Client: The target is a YtzH-like protein: MLTAKDQLTLLKDLLSEHAEDCCGTVAECQQIQRLVRFLIANNKVEDEQVQQILPAIYQYSLQAETSSNLNEHIVANQQQLNGWASSIEDLKYL

The starting minibinder is: MKIKYKDYSLEEIIKLSFKYRFKDREEEAEKLKEESAKIILNKEEFKNYLLALIEVNADEDELDESSLAMIGSRLERLIKRYIKANQ

Folding the sequences together gives this model.
Amino acid sequence: MLTAKDQLTLLKDLLSEHAEDCCGTVAECQQIQRLVRFLIANNKVEDEQVQQILPAIYQYSLQAETSSNLNEHIVANQQQLNGWASSIEDLKYL
Amino acid sequence: MKIKYKDYSLEEIIKLSFKYRFKDREEEAEKLKEESAKIILNKEEFKNYLLALIEVNADEDELDESSLAMIGSRLERLIKRYIKANQ
Repeated sequence: MLTAKDQLTLLKDLLSEHAEDCCGTVAECQQIQRLVRFLIANNKVEDEQVQQILPAIYQYSLQAETSSNLNEHIVANQQQLNGWASSIEDLKYL
Repeated sequence: MKIKYKDYSLEEIIKLSFKYRFKDREEEAEKLKEESAKIILNKEEFKNYLLALIEVNADEDELDESSLAMIGSRLERLIKRYIKANQ
């Protein structure tokens, strides 16, 4: 049975890899959007810090998807991507 | 082409994912398929990662070629990172 931990692990990987690679794809932005929707809909994320960042991650992925230069958008948000990935990694429920 | 992923084993889904990920590079795909299936199916955390990938990419229990290729891309990154860490 899948848990929020498994979905958060995948989300963390997508965010950290964008920051590490400084590049990504529209498909990866769409995967981030779907993951955030699943995490919110599942109502299994009990950590208040992660609950607060999920909407921000969603907005980032929408902006990245529609950006005229996705890779420049990723670089511009590199600190934020690393911060979100670190917040998810620090969860007690992982 | 579309499949209902519930009709397939996880091993079959892994192999299909790499088939569509590497459709123009069959020699690389074949070697990676064997190593990847062994690693993913023997580690619970990697099995759960695959299940999360299926759930996020499926449309009403179906995966098309594009979705399978995206799953393959994520599995490739996971496996290459794992292999590098064990060198």

Consultant: None of these binders has been made or tested, so all structures and binding effects are predictions.

Client: Is binding preserved when the binder's Met70 goes to Ala?

Consultant: Preserved and improved, by prediction. Met70, on helix 4, rests against target Ala27. Alanine only grazes target Ala27 and Gln31, while binder Asn57 gains packing against that glutamine. Less bulk may let the surfaces settle together. This variant becomes the current lead.

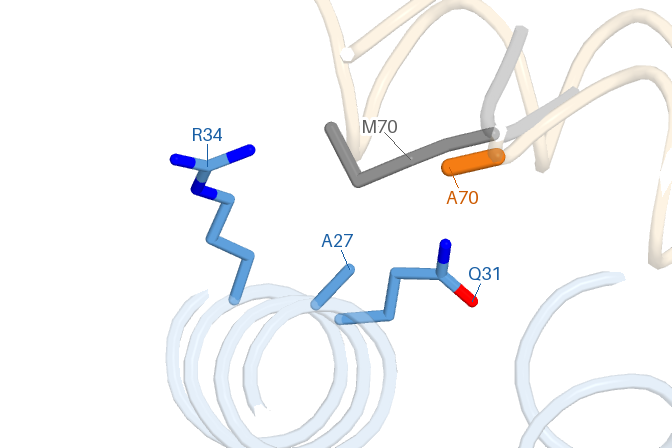
Met70 to Ala, with the old side chain gray, the new one orange, and target Ala27, Gln31 and Arg34 blue. In every panel, a dashed line is a polar contact in that particular model; the text follows the consensus of the predictions, so the two can differ.

Client: Assume Arg74 to Glu is introduced. Is binding predicted to drop?

Consultant: Yes, it's predicted to drop sharply. Arg74, on helix 4, lies against target Leu10 and Leu14 and forms salt bridges with target Glu17 and Glu28. With glutamate, no reliable complex emerges, probably because those two acids repel it.

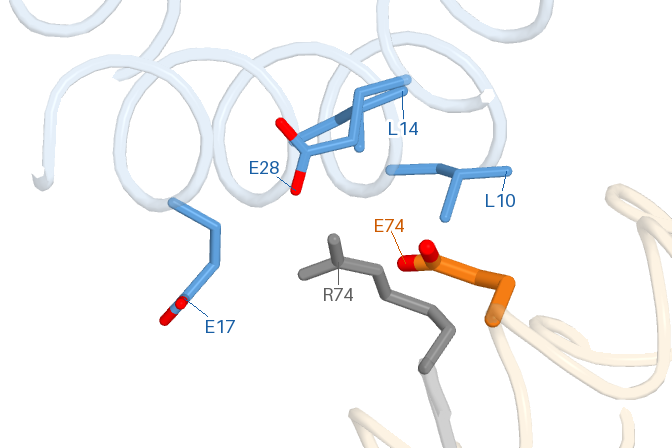
Arg74 to Glu beside target Leu10, Leu14, Glu17 and Glu28.

Client: How would binding shift if the binder took on Leu51 to Phe?

Consultant: It would probably not shift. Either hydrophobic side chain at this helix 3 position meets target Leu2, and the ring finds no new partner. The current lead keeps leucine.

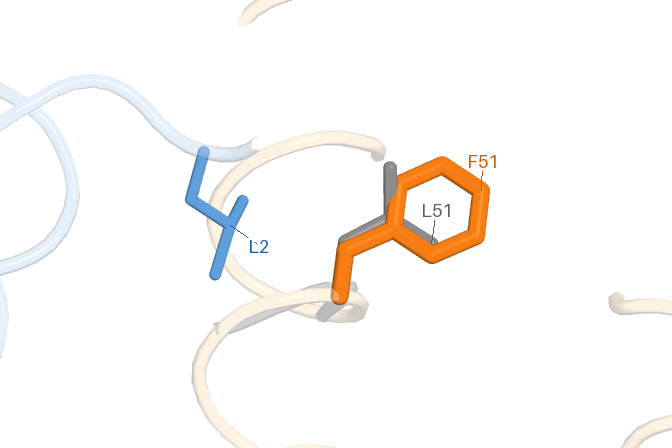
Leu51 to Phe beside target Leu2.

Client: Is Arg81 to Tyr likely to make the binder stickier?

Consultant: No, it's predicted to be far less sticky. Arg81, on helix 4, forms salt bridges with target Asp13 and Glu17. The tyrosine variant cannot be placed with confidence, suggesting that a neutral ring is a poor substitute for positive charge here.

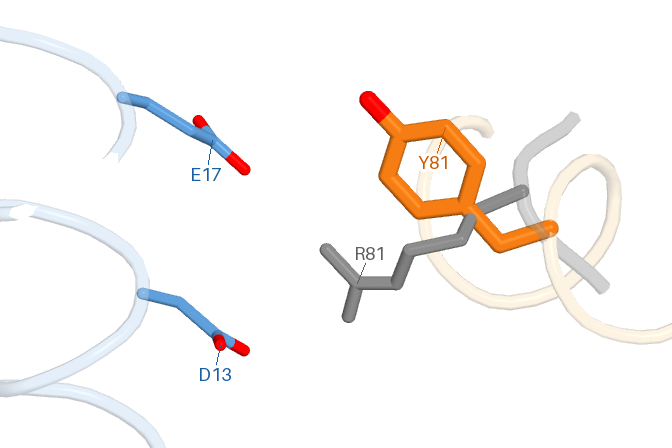
Arg81 to Tyr near target Asp13 and Glu17.

Client: Does the Glu55 to Val variant bind more tightly or more loosely than the current lead?

Consultant: More loosely, in the prediction. Both residues, on helix 3, touch target Leu2 and Phe38, but binder Asn57 loses its packing against target Gln31. Valine branches close to the backbone and suits helices less well, which may disturb the neighbouring fit.

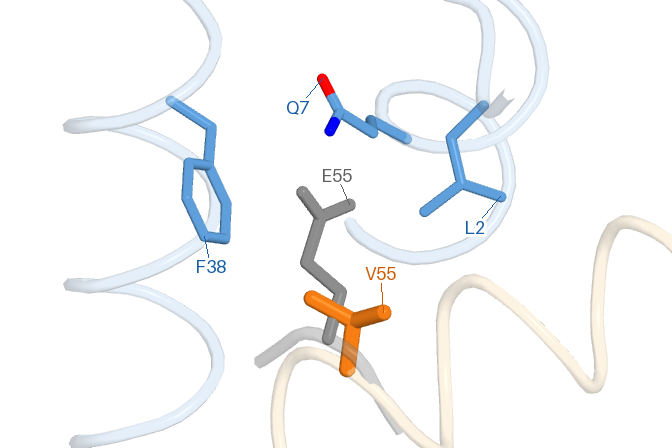
Glu55 to Val near target Leu2, Gln7 and Phe38.

Client: Would Val56 to Phe hurt the binder's grip?

Consultant: Yes, predicted binding weakens greatly. Val56, on helix 3, nestles among target Gln31, Arg34, Leu35 and Phe38, and its backbone hydrogen-bonds to that arginine. Phenylalanine yields no dependable bound arrangement, presumably because the ring lacks room.

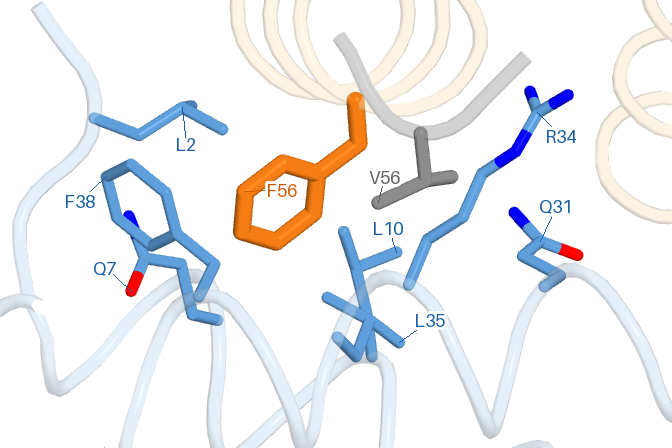
Val56 to Phe among target Gln31, Arg34, Leu35 and Phe38.

Client: Is binding preserved in a trial combining Glu55 to Lys, Ala70 to Phe and Arg74 to Val?

Consultant: No, it's predicted to be greatly reduced, with no convincing complex. Valine cannot form Arg74's salt bridges to target Glu17 and Glu28, phenylalanine adds bulk by target Ala27, and lysine reverses the charge by target Leu2 and Phe38. This trial cannot separate their effects.

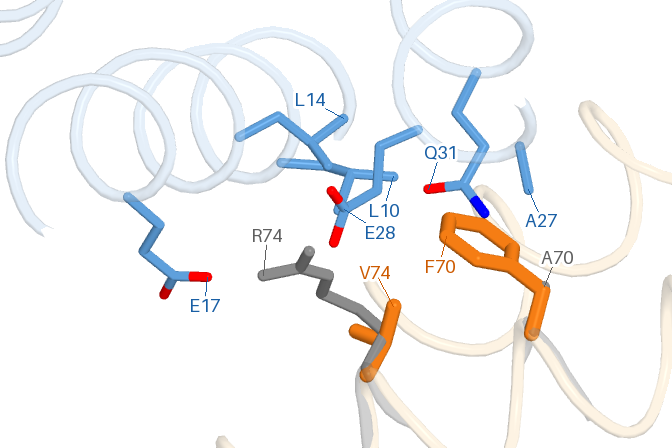
Arg74 to Val and Ala70 to Phe, overlaid on the earlier design's pose, near target Glu17, Ala27, Glu28 and Gln31.

Client: Assume Arg77 to Val is introduced. Is binding predicted to drop?

Consultant: Yes, a large drop is predicted. Arg77, on helix 4, pairs with target Glu17 and Asp21. Valine merely brushes that glutamate, and binder Tyr49 loses its packing against target Asp13. Valine seems to lack both the reach and the charge these acids favor.

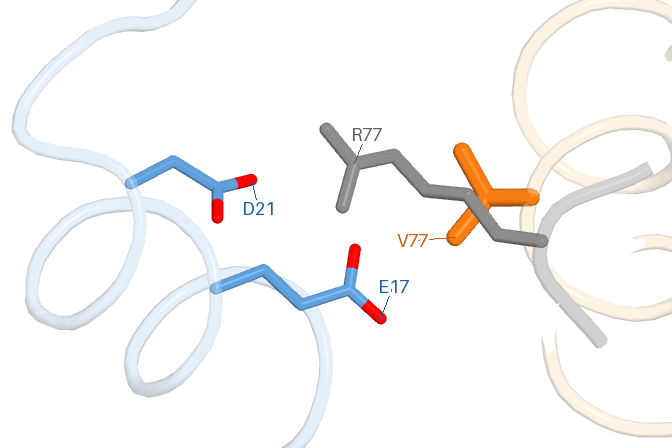
Arg77 to Val beside target Glu17 and Asp21.

Client: How would binding shift if the binder took on Tyr49 to Asn, Ala70 to Ser and Arg81 to Asn?

Consultant: It's expected to weaken severely. In the current lead, Tyr49 on helix 3 covers target Thr9, Leu10 and Asp13, hydrogen-bonding to the last. The variant finds no trustworthy placement. Losing Arg81's salt bridges is a plausible cause, though the smaller residue at 49 or the polar one at 70 could contribute.

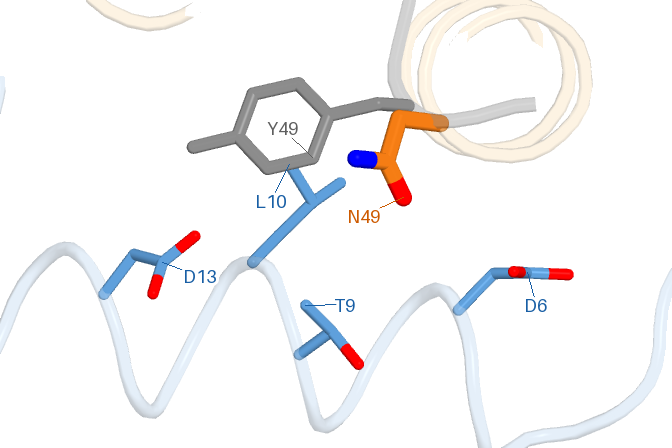
Tyr49 to Asn near target Asp6, Thr9, Leu10 and Asp13.

Client: Are Tyr49 to His, Glu55 to Phe and Arg74 to Ser together likely to make the binder stickier?

Consultant: No, far less sticky by prediction, and how it would sit is uncertain. Serine is probably too short to span target Glu17 and Glu28 as arginine does. But the side chains facing target Asp13 and Phe38 change too, so no single substitution takes the blame.

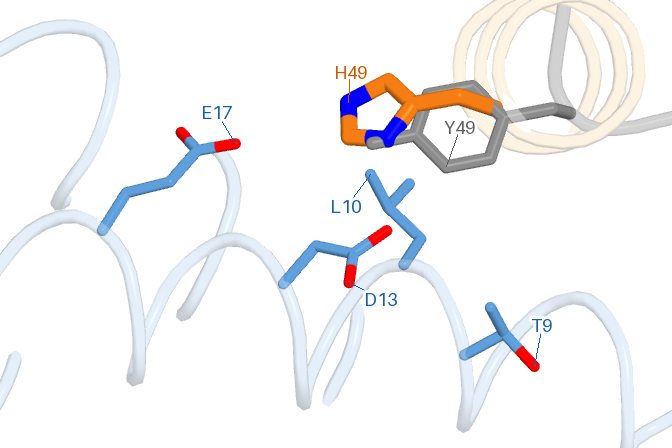
Tyr49 to His near target Thr9, Leu10, Asp13 and Glu17.

Client: Does the Tyr49 to Pro variant bind more tightly or more loosely than the current lead?

Consultant: Neither; it's predicted to bind about as well. Proline gives up tyrosine's packing and hydrogen bond, only skimming target Leu10. Other contacts rearrange: binder Asn48 gains a hydrogen bond to target Asp6, and binder Arg77 trades its salt bridge with target Glu17 for one with target Glu28, which binder Arg74 loses. The new contacts may compensate. Tyrosine stays.

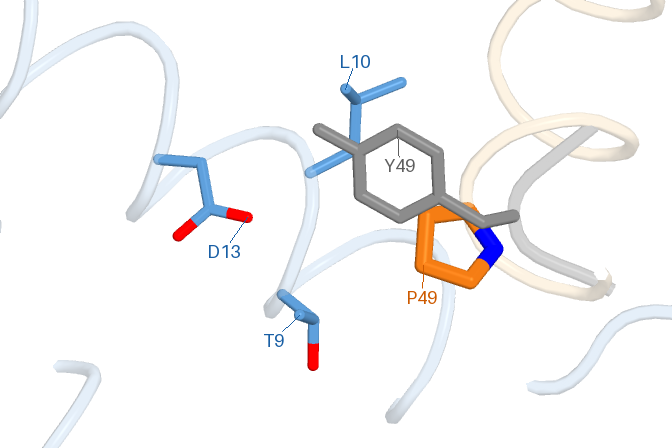
Tyr49 to Pro beside target Thr9, Leu10 and Asp13.

Client: Would Glu55 to Arg hurt the binder's grip?

Consultant: No, predicted binding holds steady. Arginine leans on target Leu2 and Phe38 as glutamate does, suggesting that the side chain's carbon stretch matters more here than its charge. The current lead is unchanged.

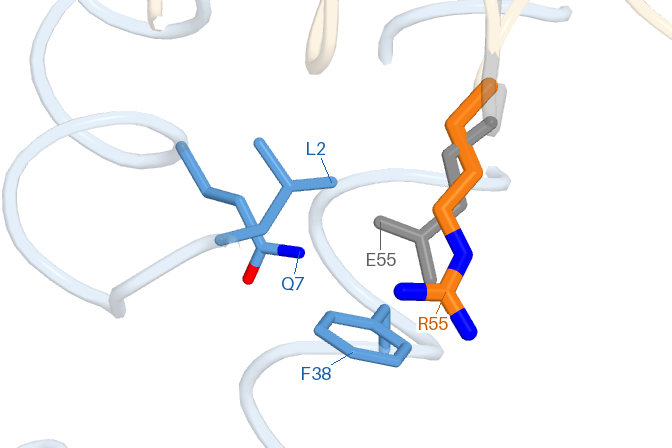
Glu55 to Arg near target Leu2, Gln7 and Phe38.

Client: Is binding preserved in the Asn57 to Met variant?

Consultant: No, it's predicted to fall steeply. Asn57, on helix 3, sits against target Gln31 and hydrogen-bonds to it. Methionine gives no credible complex, perhaps because a longer, nonpolar chain cannot reproduce that pairing of amides.

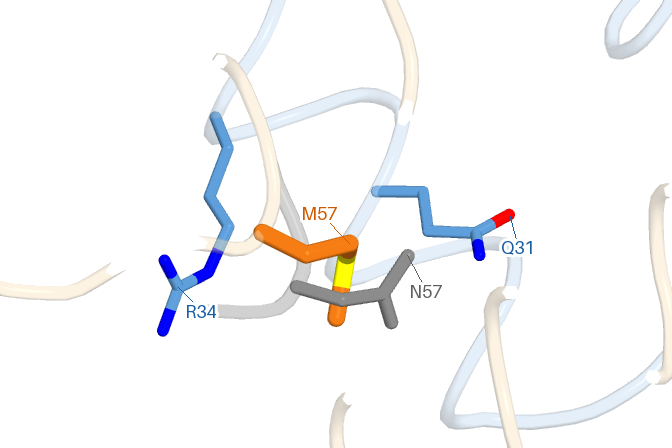
Asn57 to Met beside target Gln31 and Arg34.

Client: Assume Asn42 to Glu, Glu55 to Leu and Val56 to Ala are introduced together. Is binding predicted to drop?

Consultant: No, it's predicted to rise greatly, and all three enter the current lead. Leu55 keeps contact with target Phe38 but not Leu2. Ala56 still touches target Gln31 and Leu35 and keeps the backbone bond to target Arg34. Position 42, on helix 2, has no lasting target contact either way.

Binder Glu44 and Asn48 gain hydrogen bonds to the backbone of target Met1, and binder Ala52 meets target Gln7, while binder Leu51 leaves target Leu2. Helix 3 may seat better, but this trial cannot divide the credit.

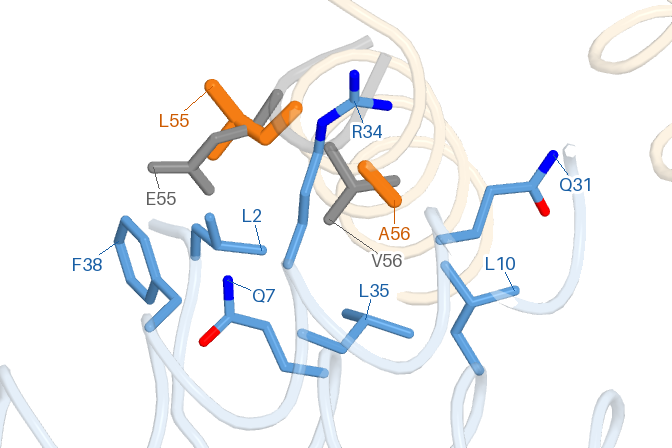
Val56 to Ala and Glu55 to Leu among target Leu2, Gln7, Gln31, Arg34, Leu35 and Phe38.

Client: How would binding shift if the binder took on Ala56 to Thr?

Consultant: It's expected to weaken drastically. Alanine fits against target Gln31 and Leu35, whereas threonine leaves the complex poorly defined. Its branch may crowd the site, and its hydroxyl may be buried without a partner.

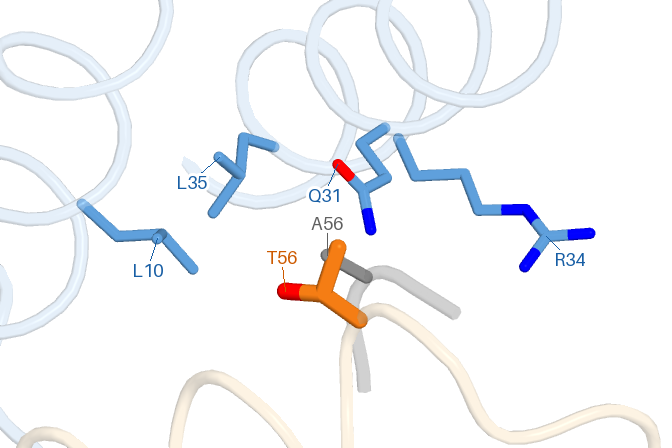
Ala56 to Thr near target Leu10, Gln31, Arg34 and Leu35.

Client: Is Ala56 to Val likely to make the binder stickier?

Consultant: No, it's predicted to be less sticky. Valine keeps alanine's contacts, and binder Ala58 gains a backbone bond to target Arg34. However, binder Glu44, Ala52 and Leu55 lose their respective contacts with target Met1, Gln7 and Phe38. This reversal isolates position 56 and supports alanine's share in the earlier gain, probably through its small size.

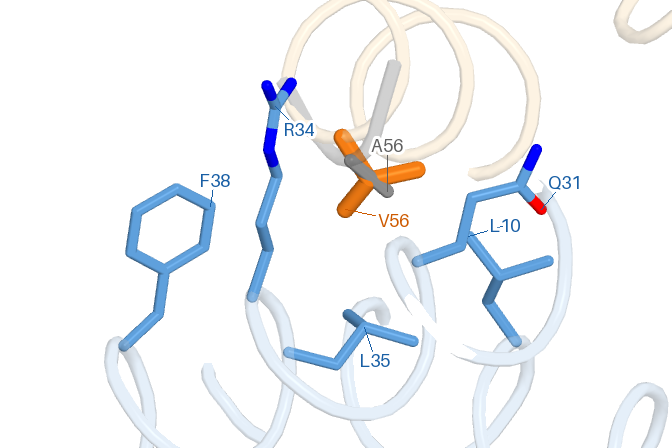
Ala56 to Val near target Gln31, Arg34, Leu35 and Phe38.

Client: Does the Arg74 to Gln variant bind more tightly or more loosely than the current lead?

Consultant: More tightly, by prediction, so it becomes the current lead. Glutamine leaves target Leu10, stays against target Leu14, and replaces the salt bridges to target Glu17 and Glu28 with hydrogen bonds. Binder Ala58, in a loop, gains a backbone bond to target Arg34. Position 74 apparently needs a hydrogen-bond donor with enough reach, rather than a positive charge. Glutamate has a similar shape but cannot donate when charged.

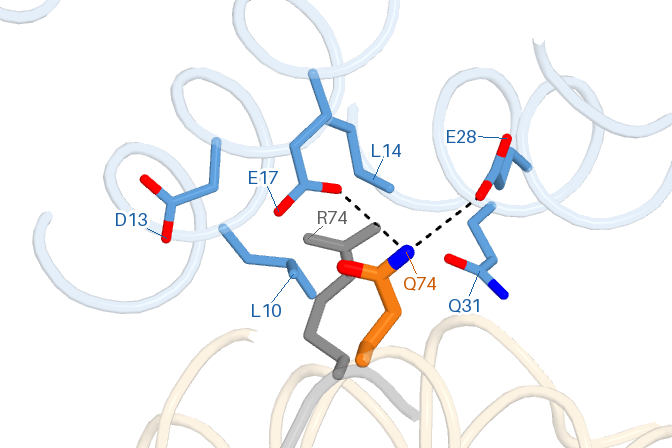
Arg74 to Gln beside target Leu10, Leu14, Glu17 and Glu28.

Client: Would Leu78 to Tyr hurt the binder's grip?

Consultant: No, modelled binding stays about level. Neither residue at this helix 4 position keeps steady contact with the target. Binder Gln74 gains target Leu10 but loses its bond to target Glu28, and some contacts with target Met1 and Leu2 lapse. The contacts don't explain why this evens out. Leucine stays.

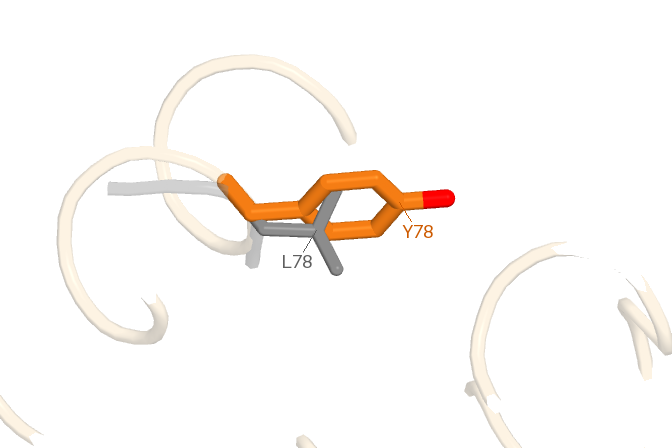
Leu78 to Tyr, with no target residue close enough to be drawn.

Client: Is binding preserved in the Leu55 to Val variant?

Consultant: No, it's predicted to be reduced. Leucine presses against target Phe38, whereas valine only grazes target Leu2, Gln7 and Arg34. Binder Glu44, Asn48 and Ala58 also lose contacts. Valine has now done worse than both glutamate and leucine here, suggesting that it is too short or branches too early.

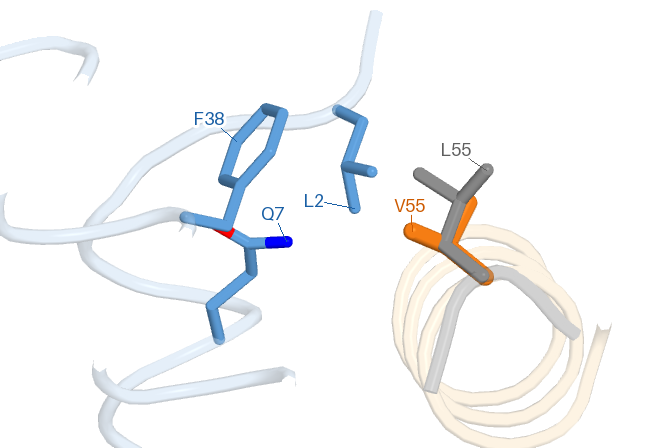
Leu55 to Val near target Leu2, Gln7 and Phe38.

Client: Which design comes out best overall?

Consultant: The one carrying Asn42 to Glu, Glu55 to Leu, Val56 to Ala, Met70 to Ala and Arg74 to Gln. Its interface is confidently modelled, and its predicted binding is far better than the starting design's.

Its sequence is: MKIKYKDYSLEEIIKLSFKYRFKDREEEAEKLKEESAKIILEKEEFKNYLLALILANADEDELDESSLAAIGSQLERLIKRYIKANQ

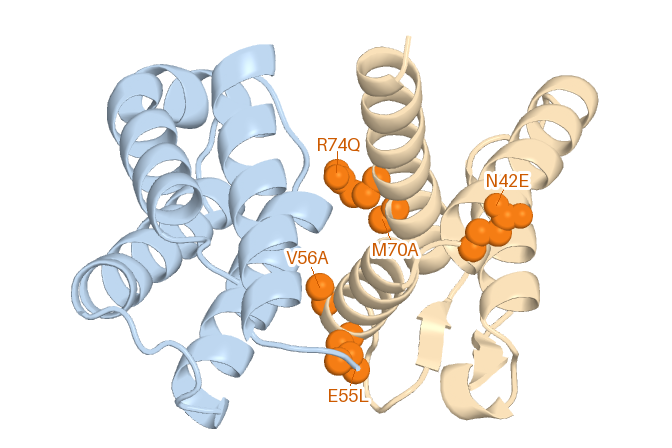
The whole final complex, with the target pale blue, the binder pale orange, and side chains that differ from the start as orange spheres.

Client: What does this target want from a binder?

Consultant: The predictions favor an interface carried by two helices. On binder helix 4, they favor Arg77 and Arg81 facing target Asp13, Glu17 and Asp21, with glutamine at 74 donating hydrogen bonds to target Glu17 and Glu28, and a small residue at 70.

On binder helix 3, they favor leucine at 55 against target Phe38, alanine at 56 against target Gln31 and Leu35, and asparagine at 57 bonded to target Gln31. Binder Glu44 and Asn48 hold the backbone of target Met1. Binder positions 49, 51 and 78 each tolerate the one substitution tried alone, and Glu42's own contribution is unknown.

The predictions argue against an acid at 74, valine at 55, anything bulkier than alanine at 56, and hydrophobic replacements at 57, 77 or 81.